# Side-chain changes in a minibinder against adenine phosphoribosyltransferase

The binder covers a mixed surface of adenine phosphoribosyltransferase, made up of an exposed strand edge, a patch of nonpolar side chains and several loops bearing charged and aromatic residues. The starting design is a 94-residue minibinder with four helices.

Target sequence: MTFDHDLKASVRTIPDYPKPGIMFRDITTLLADARAFRRAVDELVNPWAGNKIDKVAGMEARGFIIGGAVAHQLSAGFVPIRKKGKLPHTTVRIAYSLEYGIDEMEMHVDAIQPGERVILVDDLIATGGTAEGAVKLLRQIGANVVAACFIIDLPELGGAAKLRAMDVPVRTLMTFEGH

Starting binder sequence: GKKLTTEQVENLLAQLFAPDLKTEEEKEAFIEGLDEMEKYLEKLKDASKKERKKILKEAYKDFKKIFEKFEDDGIGDYIADEFVDILAFVAKNQ

Here is the predicted structure of the unmutated complex.
Amino acid sequence: MTFDHDLKASVRTIPDYPKPGIMFRDITTLLADARAFRRAVDELVNPWAGNKIDKVAGMEARGFIIGGAVAHQLSAGFVPIRKKGKLPHTTVRIAYSLEYGIDEMEMHVDAIQPGERVILVDDLIATGGTAEGAVKLLRQIGANVVAACFIIDLPELGGAAKLRAMDVPVRTLMTFEGH
Amino acid sequence: GKKLTTEQVENLLAQLFAPDLKTEEEKEAFIEGLDEMEKYLEKLKDASKKERKKILKEAYKDFKKIFEKFEDDGIGDYIADEFVDILAFVAKNQ
């Protein structure tokens, strides 16, 4: 049975968008379809059903959508992670250096207590650089990052493998190749 | 694994970010970013490890400038970061 096939089918393909030669996989049709969206969230939540999850950390901006729904179903708090300077109030930051420069992401210093069990959520994982930064930020404040969850994996870019090498289990619902 | 072509790189970037293209200006900036990605992929083909680091820093500055046109500059910064991450990934796997 290829039940993941039905969920992937809810992703619209738009050829030649935004320019000729691009095959865009439009996830917004999955989000707008009530049954597909519920199923995607259920699939992300199911491994953790019956387990205590204290917080879901969602990465700006589409991770706020998916992460909010996951947090609600898990009866967990939702914690946004954004680029520096976007959150009001006191934040904790990590200087997260890509190979060529430094950028920063932040979260509120009081959003997570040490030892709390946290799931990181975004809609897609590619190289894993921003997800790695988010994991490091969460760990810096003492969070127990129990998993990272994404709807789409781009496995050719190695992001999921990078997180697994950091001892973070990764769950993804579908993959797309770079063509 | 198999090396990514320029077309495959552009497809992956579109998968990541086309949903964030809300205005015509943002779409045009994204296309400009893809054009610059093509330029930098070509520059990196024959680059030494030392040259690669310099080229990637230059690319980062260019992508940051291109994507500061986004209405939400946090999203623009995120896009610039991912463009350079993918560029660096491809350069490592030449």

Nothing here has been assayed; all structures and effects on binding are model predictions. In each round a script changes the parent, meaning the best design so far, and the result is compared with that parent.

## Charged contacts and the strand edge

Round 1 makes D72N, in the loop before helix 4, and the change is predicted to be neutral. Binder D72 forms a salt bridge with target K86 but lies near the like charge of target E60. Asparagine keeps no lasting contact, so the lost attraction and the relieved repulsion may cancel. The parent stays.

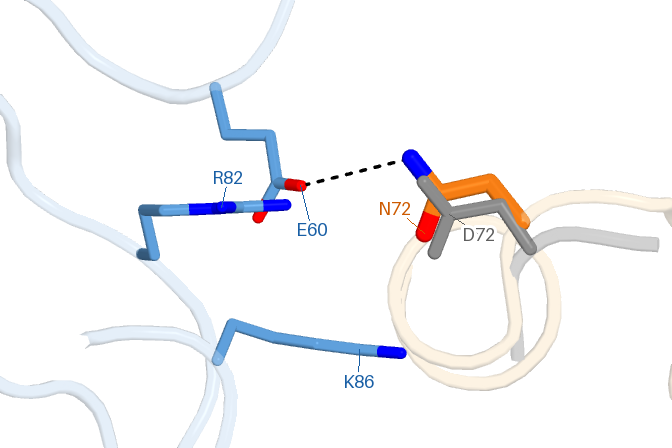
D72N beside target E60, R82 and K86, with the old side chain in gray, the new one in orange and target residues in blue. Here and below, any dashes link polar atoms that lie close in one sampled model; the discussion ignores those that don't recur across predictions.

In round 2, E10Q in helix 1 is predicted to be tolerated, without gain, and is not kept. The glutamate's salt bridge to target K19 gives way to glancing contact with target K19 and I22, and binder E38 loses its bridge to the same lysine. These charge pairs appear to contribute little.

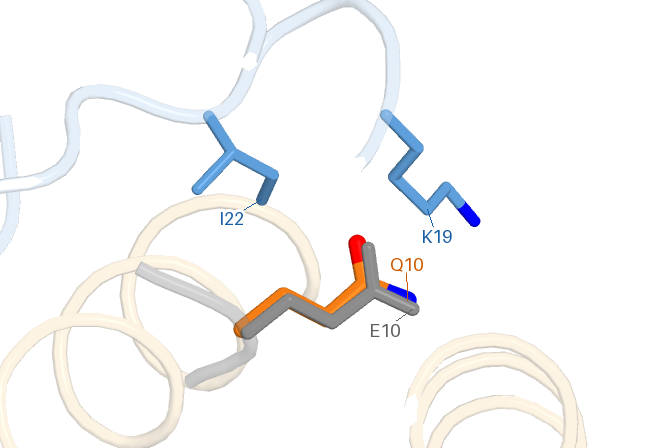
E10Q with target K19 and I22.

Round 3 introduces Q15V in helix 1, and the design is expected to be a stronger binder. Glutamine rests against target F24 and R25 and hydrogen-bonds to the latter's backbone. Valine gives up that bond, stays against target R25 and reaches target L154 and F176. Nonpolar packing is probably worth more here than the polar bond, although other contacts also shift: binder L21 replaces P19 against target F24, for example. Q15V is carried forward.

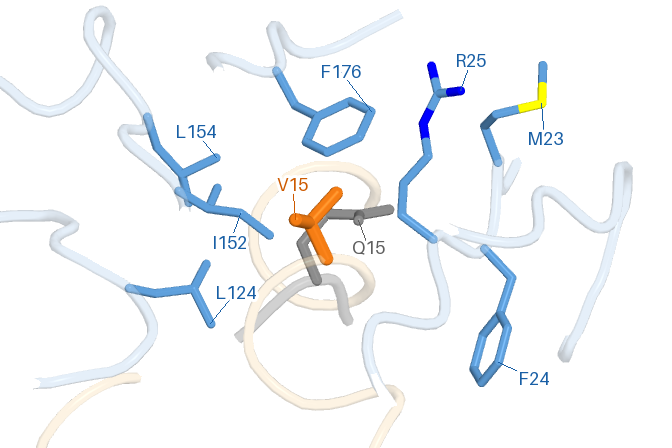
Q15V among target F24, R25, L154 and F176.

## The amino terminus and the start of helix 4

Round 4 combines L4Y/E7H, in the opening loop and helix 1, and the pair is predicted to be damaging. Binder L4 lies against target E156, whereas tyrosine hydrogen-bonds to that residue's backbone. Histidine touches target G21 as the glutamate does, and binder L12 loses contact with target E177. Neither change can be singled out, and both are dropped.

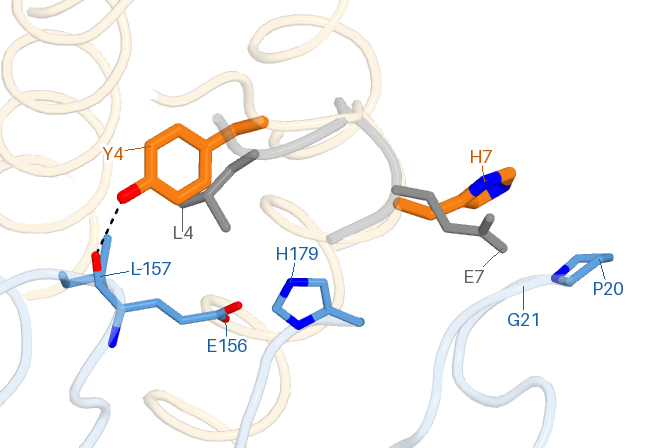
L4Y/E7H with target P20, G21, E156, L157 and H179.

Q8E, the helix 1 change of round 5, is predicted to be advantageous and enters the parent. Glutamate keeps the glutamine's contact with target G178 and adds target H179, while binder N11 switches a hydrogen bond from the backbone of target G21 to that of target G178. A closer hold on the target's tail may outweigh the new negative charge near target E156.

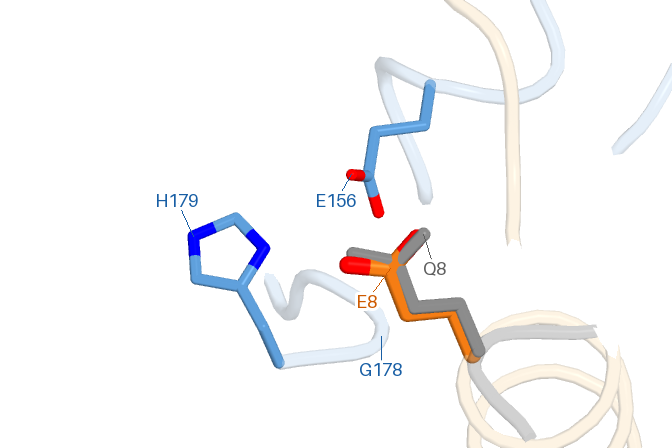
Q8E beside target E156, G178 and H179.

Round 6 places D73P at the start of helix 4, with no predicted effect on binding. The aspartate only grazes target K86, and proline has no persistent partner. A helix often accepts proline in its first turn, which may explain the tolerance. The parent is unchanged.

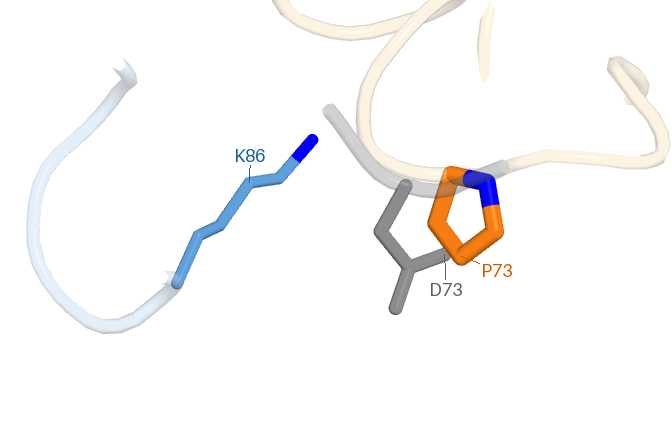
D73P near target K86.

With L4V in the opening loop, the round 7 design is expected to be a weaker binder and is discarded. Both side chains lie against target E156, so the contacts do not explain the loss. Leucine may offer a fit that shorter valine misses, as perhaps does bulkier tyrosine in round 4.

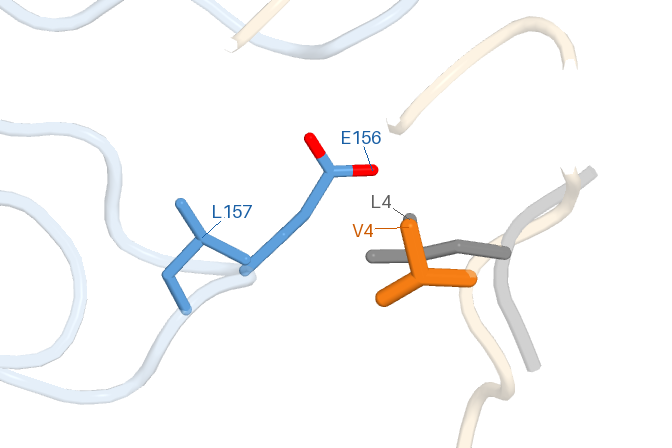
L4V with target E156 and L157.

## The surfaces around target P18 and K83

Round 8 pairs E10L/Y78N, in helices 1 and 4, and is predicted to leave binding about level. Leucine retains contact with target I22 but cannot form the salt bridge to target K19, again suggesting that this bridge is dispensable. At binder position 78, tyrosine and asparagine both merely brush target K83. Neither change is retained.

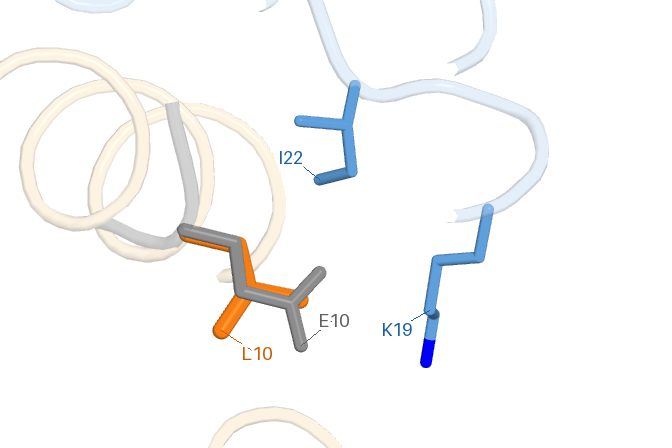
E10L with target K19 and I22.

In round 9, D81H in helix 4 is predicted to be tolerated but no better. Aspartate forms a salt bridge with target K83 while sitting near the negative target D103. Histidine instead hydrogen-bonds to target K83, Y100 and D103, apparently an even trade. The parent keeps its aspartate.

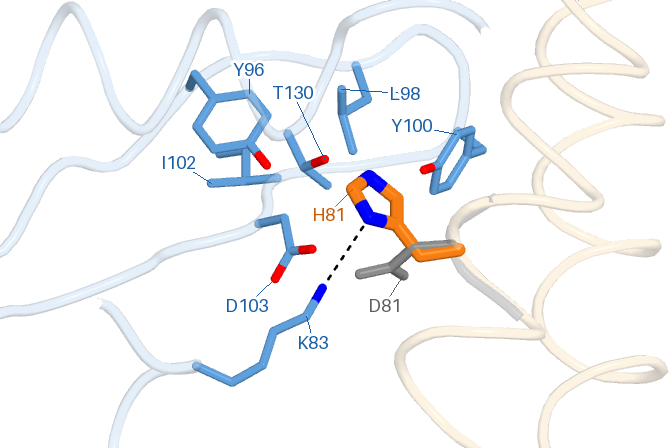
D81H among target K83, L98, Y100 and D103.

A stronger binder is expected from round 10, which makes K27L in helix 2. Lysine contacts target Y17, while leucine lies against both target Y17 and P18. These rings plausibly suit a nonpolar partner better than a flexible, charged one. The change is carried forward, even though binder A14 and F89 lose contact with target F24 and T127, respectively.

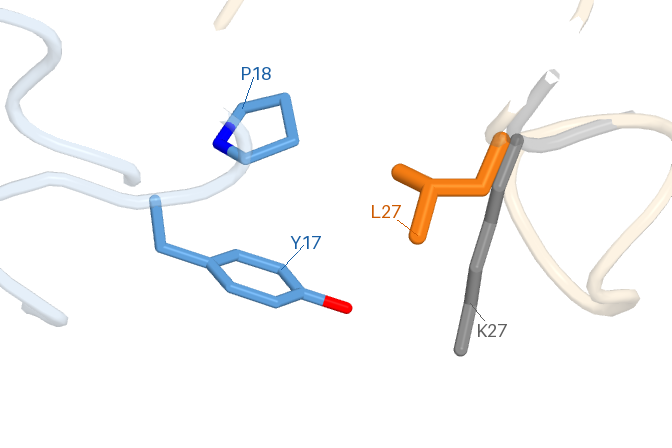
K27L against target Y17 and P18.

## The target-facing sides of helices 1, 3 and 4

Round 11 makes E7Q in helix 1, a change predicted to be neutral. Glutamine preserves the contact with target G21 and adds a hydrogen bond to its backbone. Elsewhere, binder K2 gains a salt bridge to target E156 and binder N11 loses contact with target I22. The shifts may offset each other, and the parent stands.

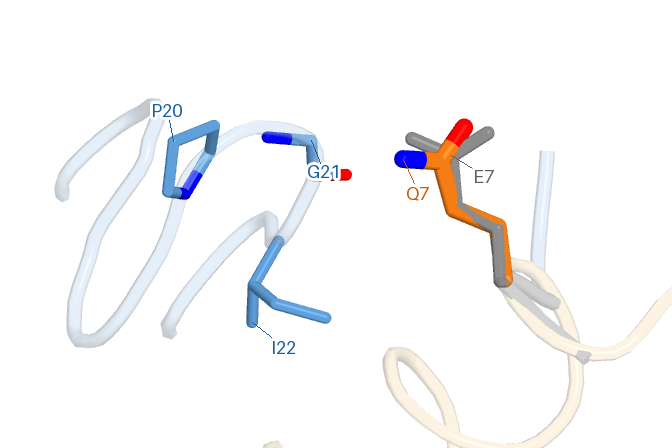
E7Q beside target P20, G21 and I22.

I86V, in helix 4, is predicted to be tolerated in round 12, but brings no gain and is not kept. Isoleucine and valine both reach target L157, so the extra carbon seems unnecessary.

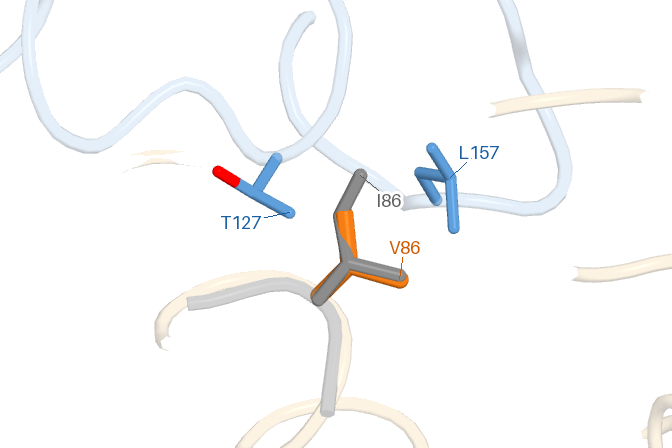
I86V with target T127 and L157.

Round 13 introduces N11E in helix 1, and the change is predicted to be severely damaging. Asparagine hydrogen-bonds to the backbones of target M23 and G178, linking the strand edge to the tail. Glutamate replaces these bonds with a salt bridge to target R25 and hydrogen bonds to target H179, while binder V15 loses its packing against target L154 and F176. A carboxylate cannot donate hydrogen bonds as an amide does, and its new partners may draw the helix off the nonpolar patch. The parent retains N11.

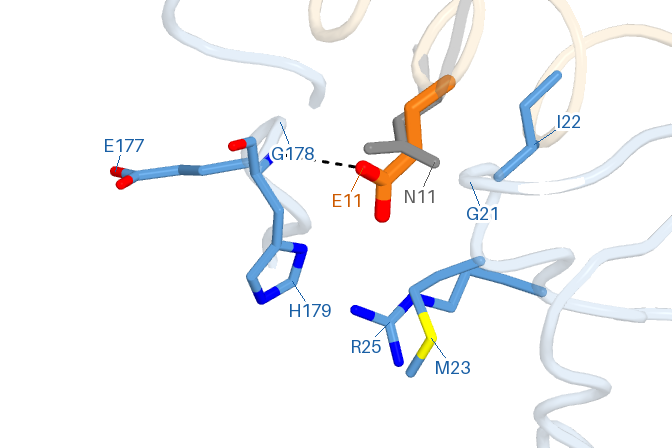
N11E among target I22, M23, R25, G178 and H179.

For R52W in helix 3, round 14 yields essentially unchanged predicted binding. Arginine forms a salt bridge with target E99, whereas tryptophan finds no stable contact. This bridge also seems to matter little, and the change is set aside.

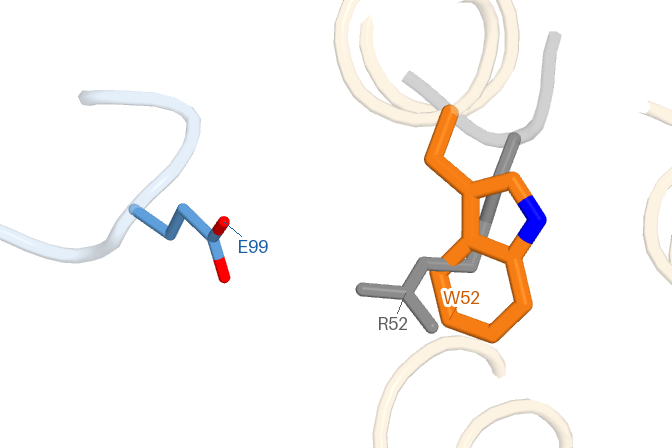
R52W near target E99.

Round 15 combines L16I/G74D, in helices 1 and 4, and the result is expected to be a stronger binder. Isoleucine keeps the leucine's backbone hydrogen bond to target R62 and its packing against target L124 and A126, and adds target L154. Aspartate forms a salt bridge with target K86, which glycine scarcely reaches. Binder D85 also gains a hydrogen bond to target T127, and binder K92 a salt bridge to target E99. Either change or both could supply the benefit, and both enter the parent.

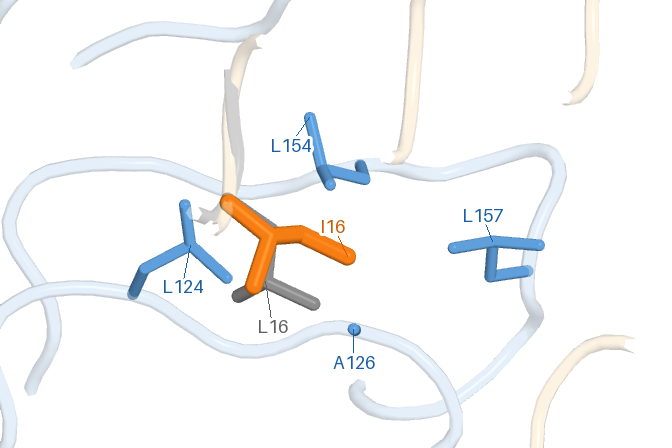
L16I with target L124, A126, L154 and L157.

Round 16 repeats E7Q on the new parent, and it is again predicted to be neutral. Glutamate only skims target G21 and G178, while glutamine settles against target G21 and hydrogen-bonds to its backbone. That bond may do little more than replace one to water. The change is not kept.

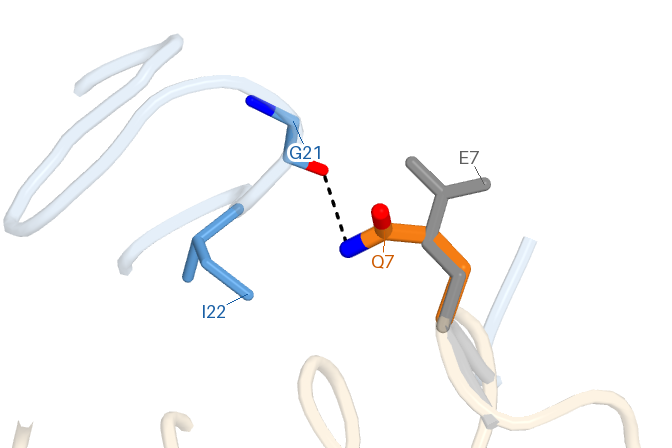
E7Q beside target G21 and I22.

## The whole interface

The best design comes from round 15 and carries Q8E/Q15V/L16I/K27L/G74D. It is expected to be a much stronger binder than the starting design, and its interface is modelled with confidence.

Final binder sequence: GKKLTTEEVENLLAVIFAPDLKTEEELEAFIEGLDEMEKYLEKLKDASKKERKKILKEAYKDFKKIFEKFEDDDIGDYIADEFVDILAFVAKNQ

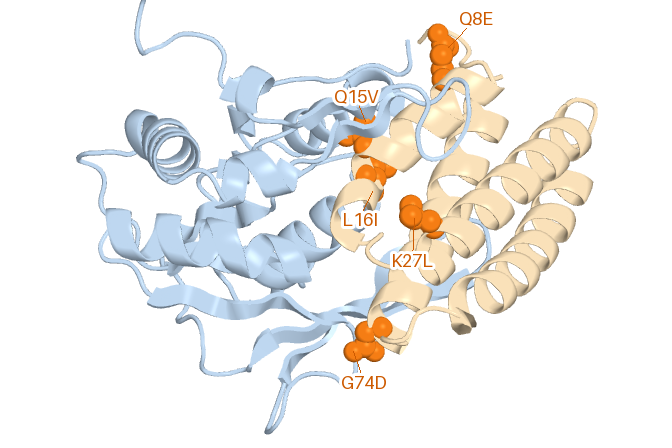
The final complex, with the target in pale blue, the binder in pale orange and the side chains that differ from the start as orange spheres.

The predictions favor an interface carried by helix 1, with aliphatic side chains at binder positions 12, 15 and 16 covering the patch around target L124, L154 and F176. Beside them, they favor asparagine at position 11 to bond with the target backbone, glutamate at 8 against the target's tail, and leucine at 4. On helix 2, nonpolar leucine at position 27 suits target Y17 and P18. Helix 4 supplies further packing through V84, I86 and F89, and an aspartate at 74 may help by pairing with target K86, although it is tested only alongside L16I.

The changes to avoid, by these predictions, are glutamate at binder position 11 above all, then valine at 4 and the L4Y/E7H pair. The salt bridges at binder positions 10, 52, 72 and 81 can each be given up with little predicted effect, and an added polar contact is not favored when it costs the central nonpolar packing.